Minibinder against the NinB protein: working through the mutations at one helical site

The target here is NinB protein, and the site poses a mixed problem. Most of it is the surface of a few helices, where oily side chains lie next to acids, bases and amides. A binder has to cover the oily part without stranding its own charges, and meet the target's charges with suitable partners. Both the structures and the verdicts on binding were computed, by scoring interfaces in predicted models; nothing was measured.

Target sequence (NinB): MQKAVFPIQSHADITKAINYMHTHYNQAINEGKPLVVRINQTPDERSAAQNRLYWKWIGEIRRKIGQDEDSLHYEFKKKFLIYIYRRDDQQFGEMCHAIAKVKQTEPDEYKAIGEQVIRLCSTTKATVKQMTEYLNYVHDFAVTQLHVHLTVPDDLKWCYQE
Starting binder sequence: FIKAFKEFQDGNFNTEEFIKLLEELAKKNVTKDFKKFVKYLIKLLRKIPGTDDGKEIGKAIAPVLIERYEDYKEKSS

The predicted pose of the binder on its target:
């Protein structure tokens, strides 16, 4: 039996949760494991689920194109995450701008420190909104540029809103 | 270390004193990636000591280090 999660922001969301229970409760009884409803406020659970989905996608891309997971992670952070953080985090953005001023005069040191800035970026520090945006960029890139189909399992659909 | 970096953020910036603090920070139990970041930062600052660009980099990085140092420490498992 897969775990289902229904974020409740409106009356319509309540209806969706009730409809799921109507649709699936008989199957759960027949399996000998009746449904259990848990009600929590867990923004941290959503962030953790988004990180699990991200690494599931990294694995799917590795299996399709053969590029190792750490390399894929670095390249996606370089392409997408660093710009989300530069946009949204004033101190991080100011640091990046200050380092960029030496690009012309000290290009080798600029490149070396720039790589380390990317490696220090962590998806675990992203807000739910930032991670959603990052996941969308990774998904779009995988589909359009890498031609890799990414799956969203039922127990993780709730953390990834399209 | 946090107090010392905060003094650079709030007060007169001295690139050579900042480099000494970075050298001490690199000796701490911090991650491999963070040690490399600090190593390349020190190398850059030594090439542009006392320049406006070097002072700007140090002033911009100090608050990031203050806020995020705990993220870069090696964690016990």
């Amino acid at each position: 039996m897969q775990k289902a999660v229904f974020p409740i922001q409106s009356h319509a969301d309540i209806t969706k949760a009730i409809n799921y229970m109507h649709t699936h409760y008989n199957q759960a009884i027949n399996e000998g494991k009746p449904l259990v409803v848990r009600i929590n406020q867990t923004p941290d659970e959503r962030s953790a689920a988004q990180n699990r989905l991200y690494w599931k996608w990294i694995g799917e891309i590795r299996r399709k194109i053969g590029q190792d997971e750490d390399s894929l992670h670095y390249e996606f952070k370089k392409k997408f995450l660093i710009y989300i953080y530069r946009r949204d985090d004033q101190q991080f953005g100011e640091m990046c701008h200050a380092i960029a001023k030496v690009k012309q005069t000290e290009p080798d040191e600029y490149k070396a420190i720039g790589e380390q800035v990317i490696r220090l970026c962590s998806t675990t520090k992203a807000t739910v909104k930032q991670m959603t945006e990052y996941l969308n960029y990774v998904h779009d890139f995988a589909v359009t540029q890498l031609h890799v189909h990414l799956t969203v399992p039922d127990d993780l659909k709730w953390c990834y809103q399209e | 270390f946090i107090k010392a970096f905060k003094e650079f953020q709030d007060g007169n910036f001295n690139t050579e004193e900042f480099i000494k603090l970075l050298e001490e920070l690199a000796k701490k139990n911090v991650t491999k990636d963070f040690k490399k970041f600090v190593k390349y930062l020190i190398k850059l600052l030594r090439k542009i000591p006392g320049t406006d660009d070097g002072k700007e980099i140090g002033k911009a990085i100090a608050p990031v280090l203050i806020e995020r140092y705990e993220d870069y420490k090696e964690k016990s498992s």

On the target, M95, A98, I99, V102, I113, V117 and L120 supply much of the oily surface, with K101, E106, E109 and K125 as charged neighbors. The 77-residue binder met them with two helices. In helix 3, F37, Y40, L41 and L44 covered oily surface while K47 paired with E106 and E109. In helix 4, I57, I61 and V64 lay over the A98/I99/M95 stretch, E56 paired with K101, and D71 with K125. Each step below was compared with the template, meaning the best design so far.

Step 1 was F37L/L41I/P63A. With these in place, the template was predicted to remain the better binder of the target, so it stayed. The binder's F37 had covered I113, Q116, V117 and L120; L37 kept only Q116 and L120. I41 merely grazed I113, while A63 settled against Q91 and D33 gained L120. A likely factor is that leucine, smaller and not aromatic, covered less than phenylalanine, but the three mutations weren't separated.

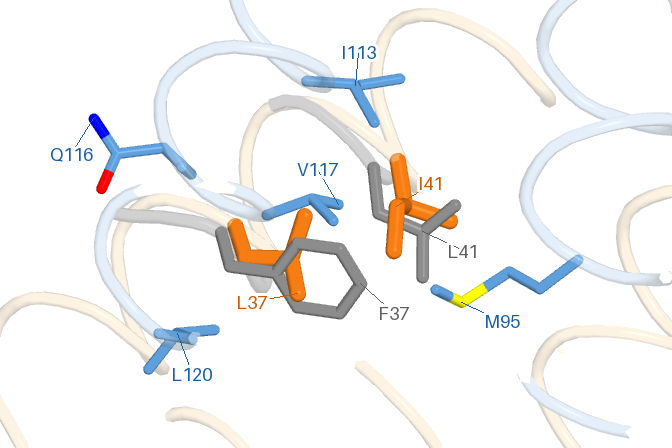
F37L and L41I near target residues M95, I113, Q116, V117 and L120, with the old side chains gray, the new ones orange and the target's residues blue. These views use one predicted model apiece and draw its polar contacts as dashes; the text goes by what most predictions agree on, which may be fewer bonds.

Step 2 was V64F alone. Binding to the target after V64F: improved, tentatively, by prediction, and it became the new template. V64 had touched Q91 and M95. F64 kept M95 and added F92, V117 and L120, while neighboring P63 took up Q91. The larger aromatic ring probably helped by covering more oily surface.

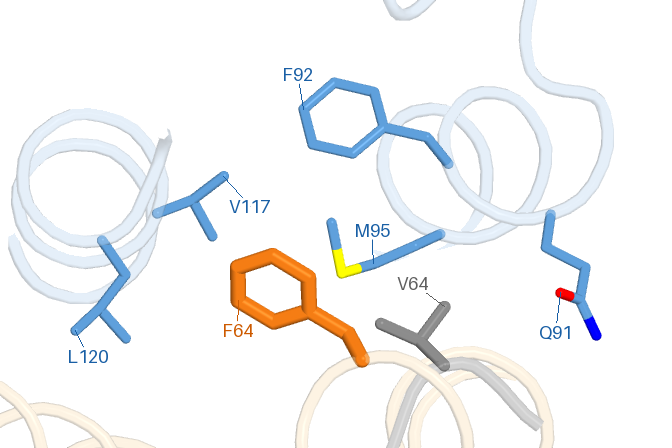
V64F near target residues Q91, F92, M95, V117 and L120.

Step 3 was F34E/K43R/I61K/F64E. Consider this set, which was predicted to worsen binding by a wide margin; the template was kept. In the template, F64 covered F92, M95, V117 and L120, I61 lay on M95 and I99, K43 paired with E109, and F34 just reached L120. The model gave no trustworthy placement for the replacements. Putting charge at two oily positions, 61 and 64, is a plausible cause, though no single mutation can be blamed.

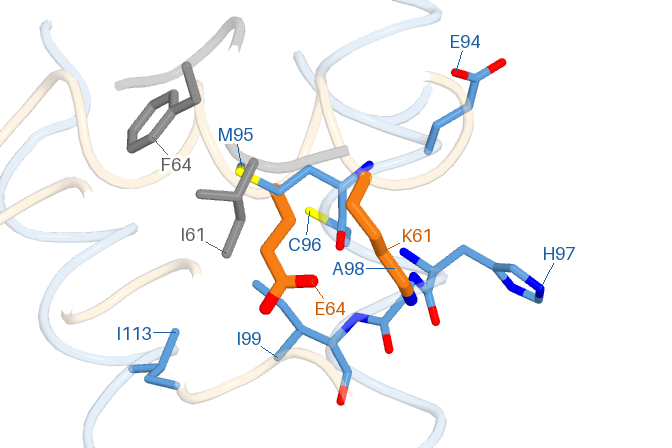
F64E and I61K, laid onto the earlier design's pose, near target residues E94, M95, C96, H97, A98, I99 and I113.

Step 4 was E56Q. With it in place, the template was predicted to be matched as a binder of the target, and it was not replaced. E56 had formed a salt bridge with K101 and touched A98; Q56 made a hydrogen bond to K101 instead. Glutamine is polar but uncharged, so it could apparently still satisfy that lysine.

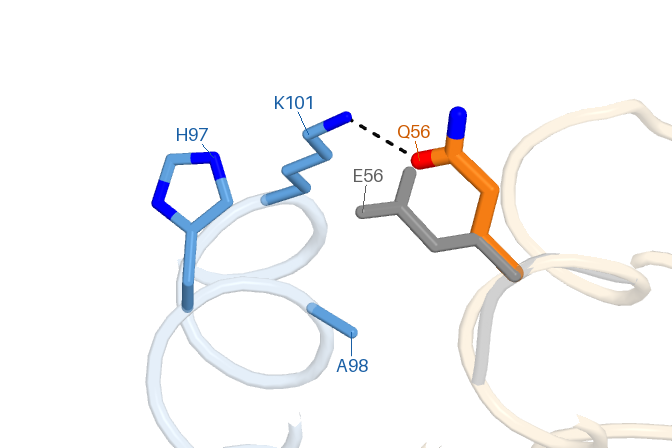
E56Q near target residues H97, A98 and K101.

Step 5 was D33L/K47N/I57R/R68L. Binding to the target after this set: much reduced, tentatively, by prediction, so the template stood. It had D33 against R119, K47 paired with E106 and E109, I57 over A98, I99 and V102, and the R68 side chain hydrogen-bonded to the backbone of L120. None of the new contacts could be read reliably. N47 lacks the charge to pair with two acids, and R57 brings charge to an oily patch; either might have contributed.

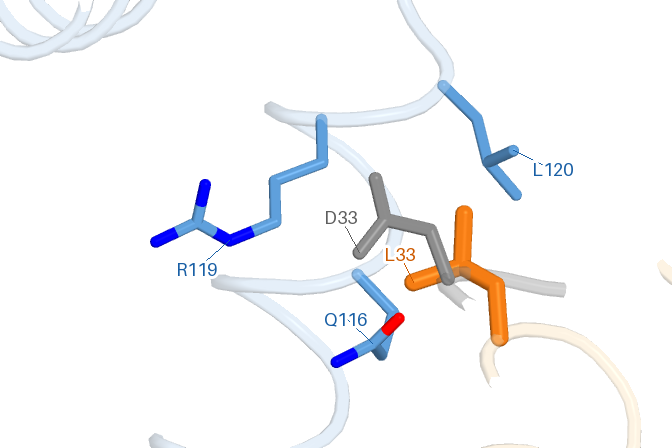
D33L near target residues Q116, R119 and L120.

Step 6 was R68D. Consider this one, which was predicted to worsen binding by a wide margin; the template stayed. On paper the charge looked better: R68 sat near K125, a like charge, whereas D68 formed a salt bridge with it. But R68's hydrogen bond to the L120 backbone and its contact with L120 went, and so did contacts from E56 to A98, A60 to M95 and F64 to V117. That wider loosening may matter, but the contacts don't fully explain so large a drop.

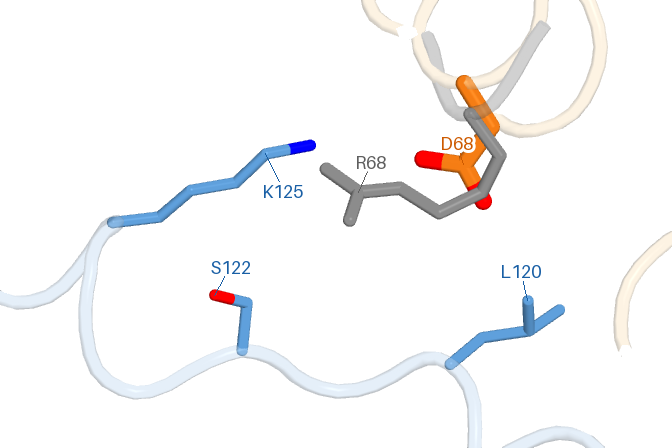
R68D near target residues L120, S122 and K125.

Step 7 was L44F/D53E/I57V. With these in place, the template was predicted to remain the better binder of the target, and it was retained. F44 kept V102, E109 and I113 but lost E106. V57 kept A98 and I99 but lost V102, which E53 now touched. D71 gained a contact with K125, while D33 lost R119, K43 lost its contact with E109, and K47 lost its salt bridge to E109. Weaker charge pairing is one possible reason, but the mutations can't be told apart.

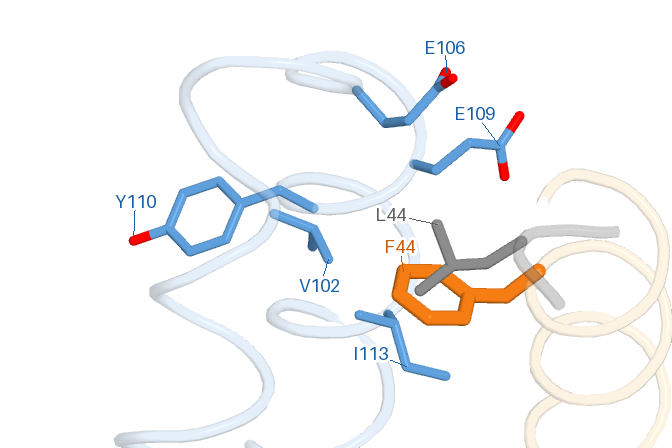
L44F near target residues V102, E106, E109, Y110 and I113.

Step 8 was L44N/K47N/E56D. Binding to the target after this set: much reduced, tentatively, by prediction, and the template carried on. There, L44 touched V102, E106, E109 and I113, K47 paired with both acids, and E56 paired with K101. The new side chains had no dependable placement. Swapping an oily residue and a positive charge for neutral, polar asparagines suits this part of the target poorly, which may be why the set did badly.

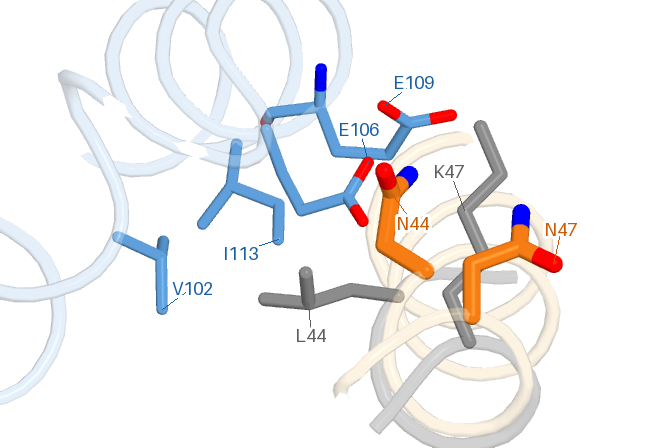
L44N and K47N, laid onto the earlier design's pose, near target residues V102, E106, E109 and I113.

Step 9 was L41R. Consider this mutation, which was predicted to worsen binding; the template held. L41 had only brushed I113, while R41 made a hydrogen bond to Q116. The whole pose shifted, though: L44 gained Q116, K47 gained A112 and F64 gained Q91, but D33 lost R119, K36 lost Q116 and F37 lost I113. The long, charged side chain probably fitted badly here, so one new hydrogen bond didn't pay for the move.

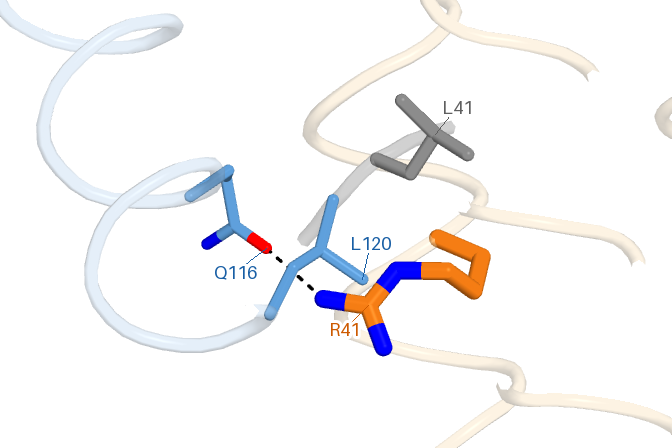
L41R near target residues Q116 and L120, with the old binder laid onto the new pose.

Step 10 was A60Q. With it in place, the template was predicted to be matched as a binder of the target, and it remained the template. A60 had touched M95; Q60 reached E94, M95 and A98, and F34 gained L120. In exchange, E56 lost A98 and its salt bridge with K101. Gains and losses may simply have cancelled.

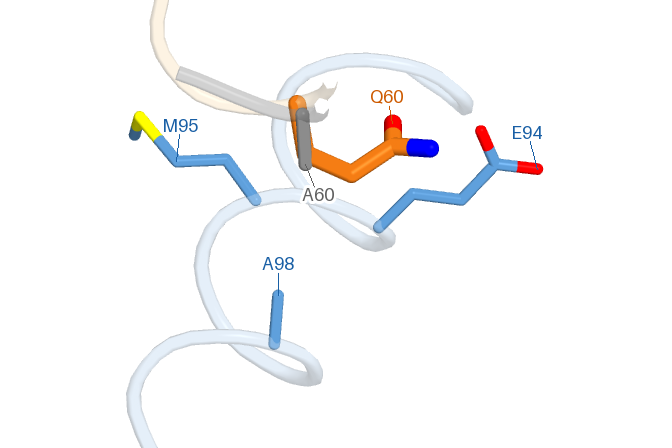
A60Q near target residues E94, M95 and A98.

Step 11 was Y40L/D53T/S77Q. Binding to the target after this set: improved, tentatively, by prediction, and it became the new template. Y40 had covered A112 and Q116, and L40 kept only A112. Residue 53 grazed K101 and V102 before and after, and residue 77 had no steady contact either way. The backbone of D33 gained a hydrogen bond to Q116, while F37 lost I113. These contacts don't clearly explain the gain, and no one mutation can claim it.

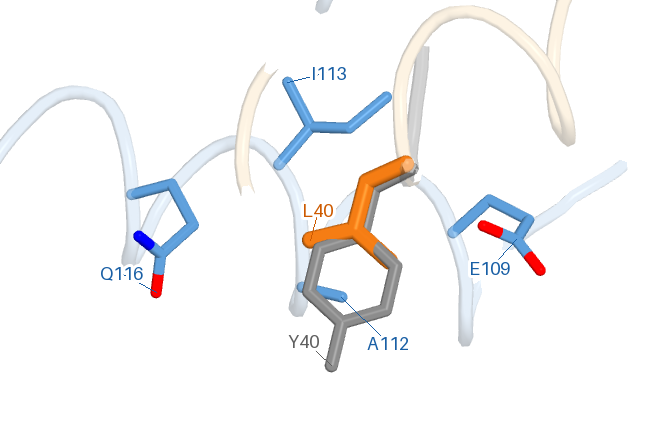
Y40L near target residues E109, A112, I113 and Q116.

Step 12 was F34Q/L40M/L41Y/I61L. Consider this set, which was predicted to worsen binding by a wide margin; the template was unchanged. In it, L40 lay on A112, I61 on M95 and I99, and F34 and L41 only grazed L120 and I113. The replacements weren't placed with confidence. Three of the four swaps keep a largely oily character, so the contacts don't say why the set fell so far.

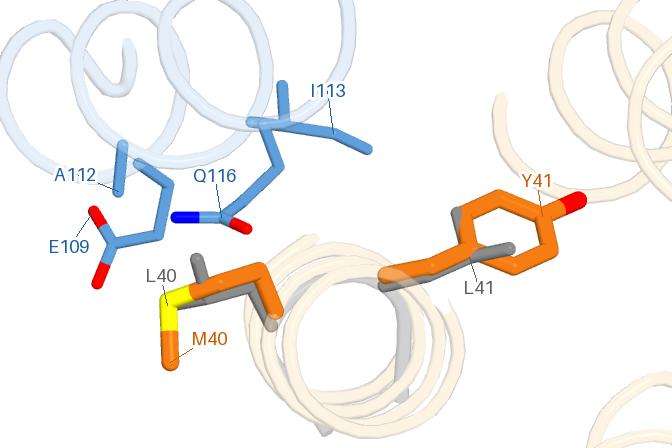
L40M and L41Y near target residues E109, A112, I113 and Q116.

Step 13 was T31P/R68N/K73I. With these in place, the template was predicted to be matched as a binder of the target, and it stayed. N68 gave up the hydrogen bond to the L120 backbone and only grazed L120, and D33 lost R119. E67, however, gained a salt bridge with K125. Residues 31 and 73 had no steady contact before or after. Removing a positive charge near K125 may have offset the lost contacts.

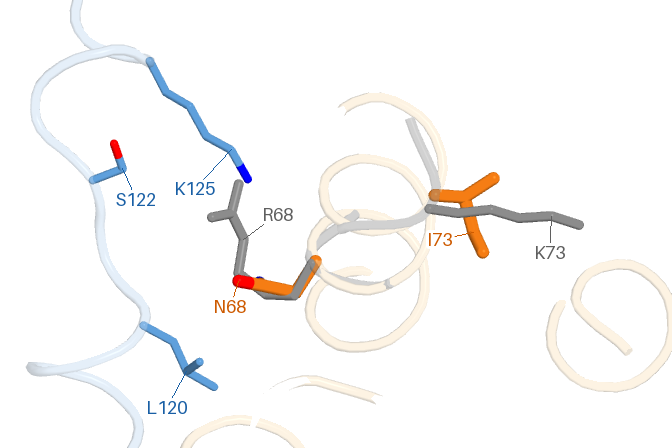
R68N and K73I near target residues L120, S122 and K125.

Step 14 was L40F/K47E/F64M/D71E. Binding to the target after this set: much reduced, tentatively, by prediction, so the template was kept. It had L40 on A112, K47 paired with E106 and E109, F64 over F92, M95, V117 and L120, and D71 paired with K125. The new contacts were too uncertain to interpret. E47 would face two acids with a like charge, a plausible contributor, though the set doesn't isolate it.

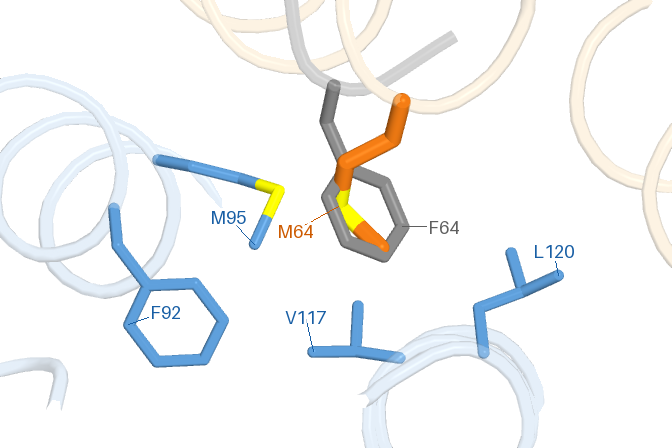
F64M near target residues F92, M95, V117 and L120.

Step 15 was E16D/I61T/R68N/K73I. Consider this set, which was predicted to improve binding; it became the new template. T61 kept M95 but lost I99, and N68 only grazed L120. F37 regained I113, and E67 paired with K125. Residues 16 and 73 had no steady contact. The recovered F37 contact may have helped, but credit can't be assigned within the set.

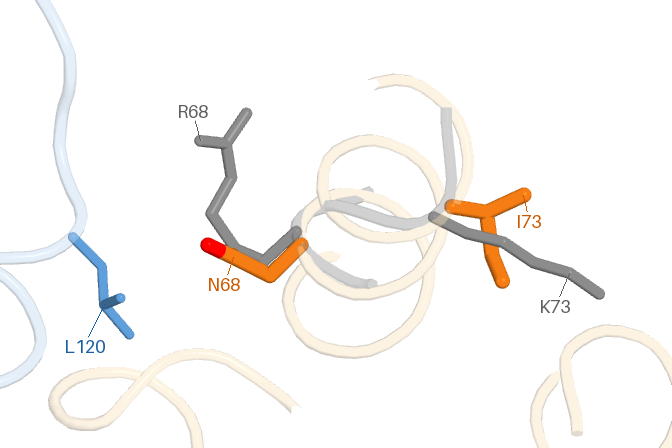
R68N and K73I near target residue L120, with the old binder laid onto the new pose.

Step 16 was N29P/K55L/I57V. With these in place, the template was predicted to remain the better binder of the target, and it was not replaced. V57 kept A98 but lost I99, as expected of a smaller side chain. L40 gained Q116, L41 gained I113 and T53 gained V102, while L44 lost I113, A60 lost M95 and F64 lost V117. Residues 29 and 55 had no steady contact, and the three effects remain tangled.

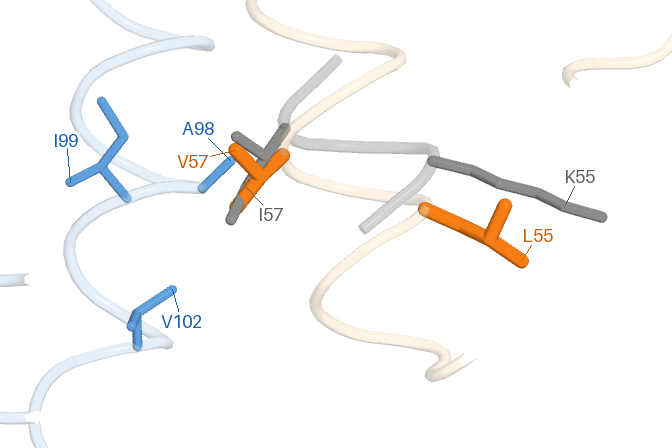
I57V and K55L near target residues A98, I99 and V102.

The best design overall was therefore the one from step 15, predicted to bind far better than the start.

Final binder sequence: FIKAFKEFQDGNFNTDEFIKLLEELAKKNVTKDFKKFVKLLIKLLRKIPGTDTGKEIGKATAPFLIENYEDYIEKSQ

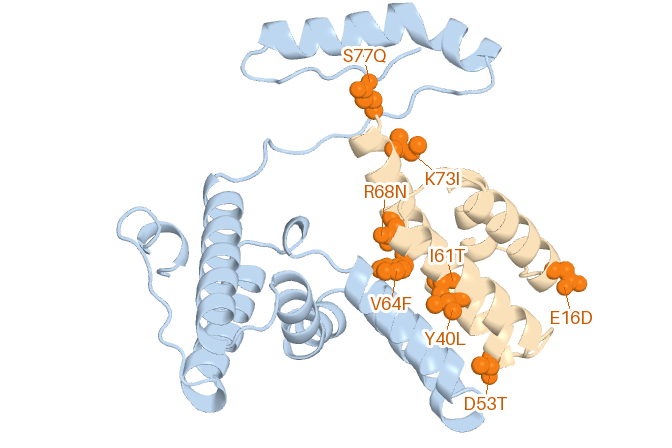
The whole final complex, with the target pale blue, the binder pale orange and the side chains that differ from the start shown as orange spheres.

So what does this target want? The predictions favor an oily core on two helices. Position 64 has the clearest case: phenylalanine beat valine on its own, covering F92, M95, V117 and L120. Keep F37, L44 and I57 as well, since every set that changed them did worse, though always alongside other mutations. Leucine at 41 is also favored, as arginine alone lowered predicted binding. Leucine at 40 and threonine at 61 came in with improving sets, so they're reasonable but unproven individually.

Around that core, match charges. K47 suits E106 and E109, and every set that replaced it did far worse. At 56, glutamate or glutamine serves K101 about equally. D71, and E67 in the final design, pair with K125. At 68, asparagine was tolerated in two sets, while aspartate alone was strongly disfavored despite its salt bridge, so a new charge pair is no guarantee. Above all, avoid putting charge into the oily patch or trading away broad contact for a single polar one.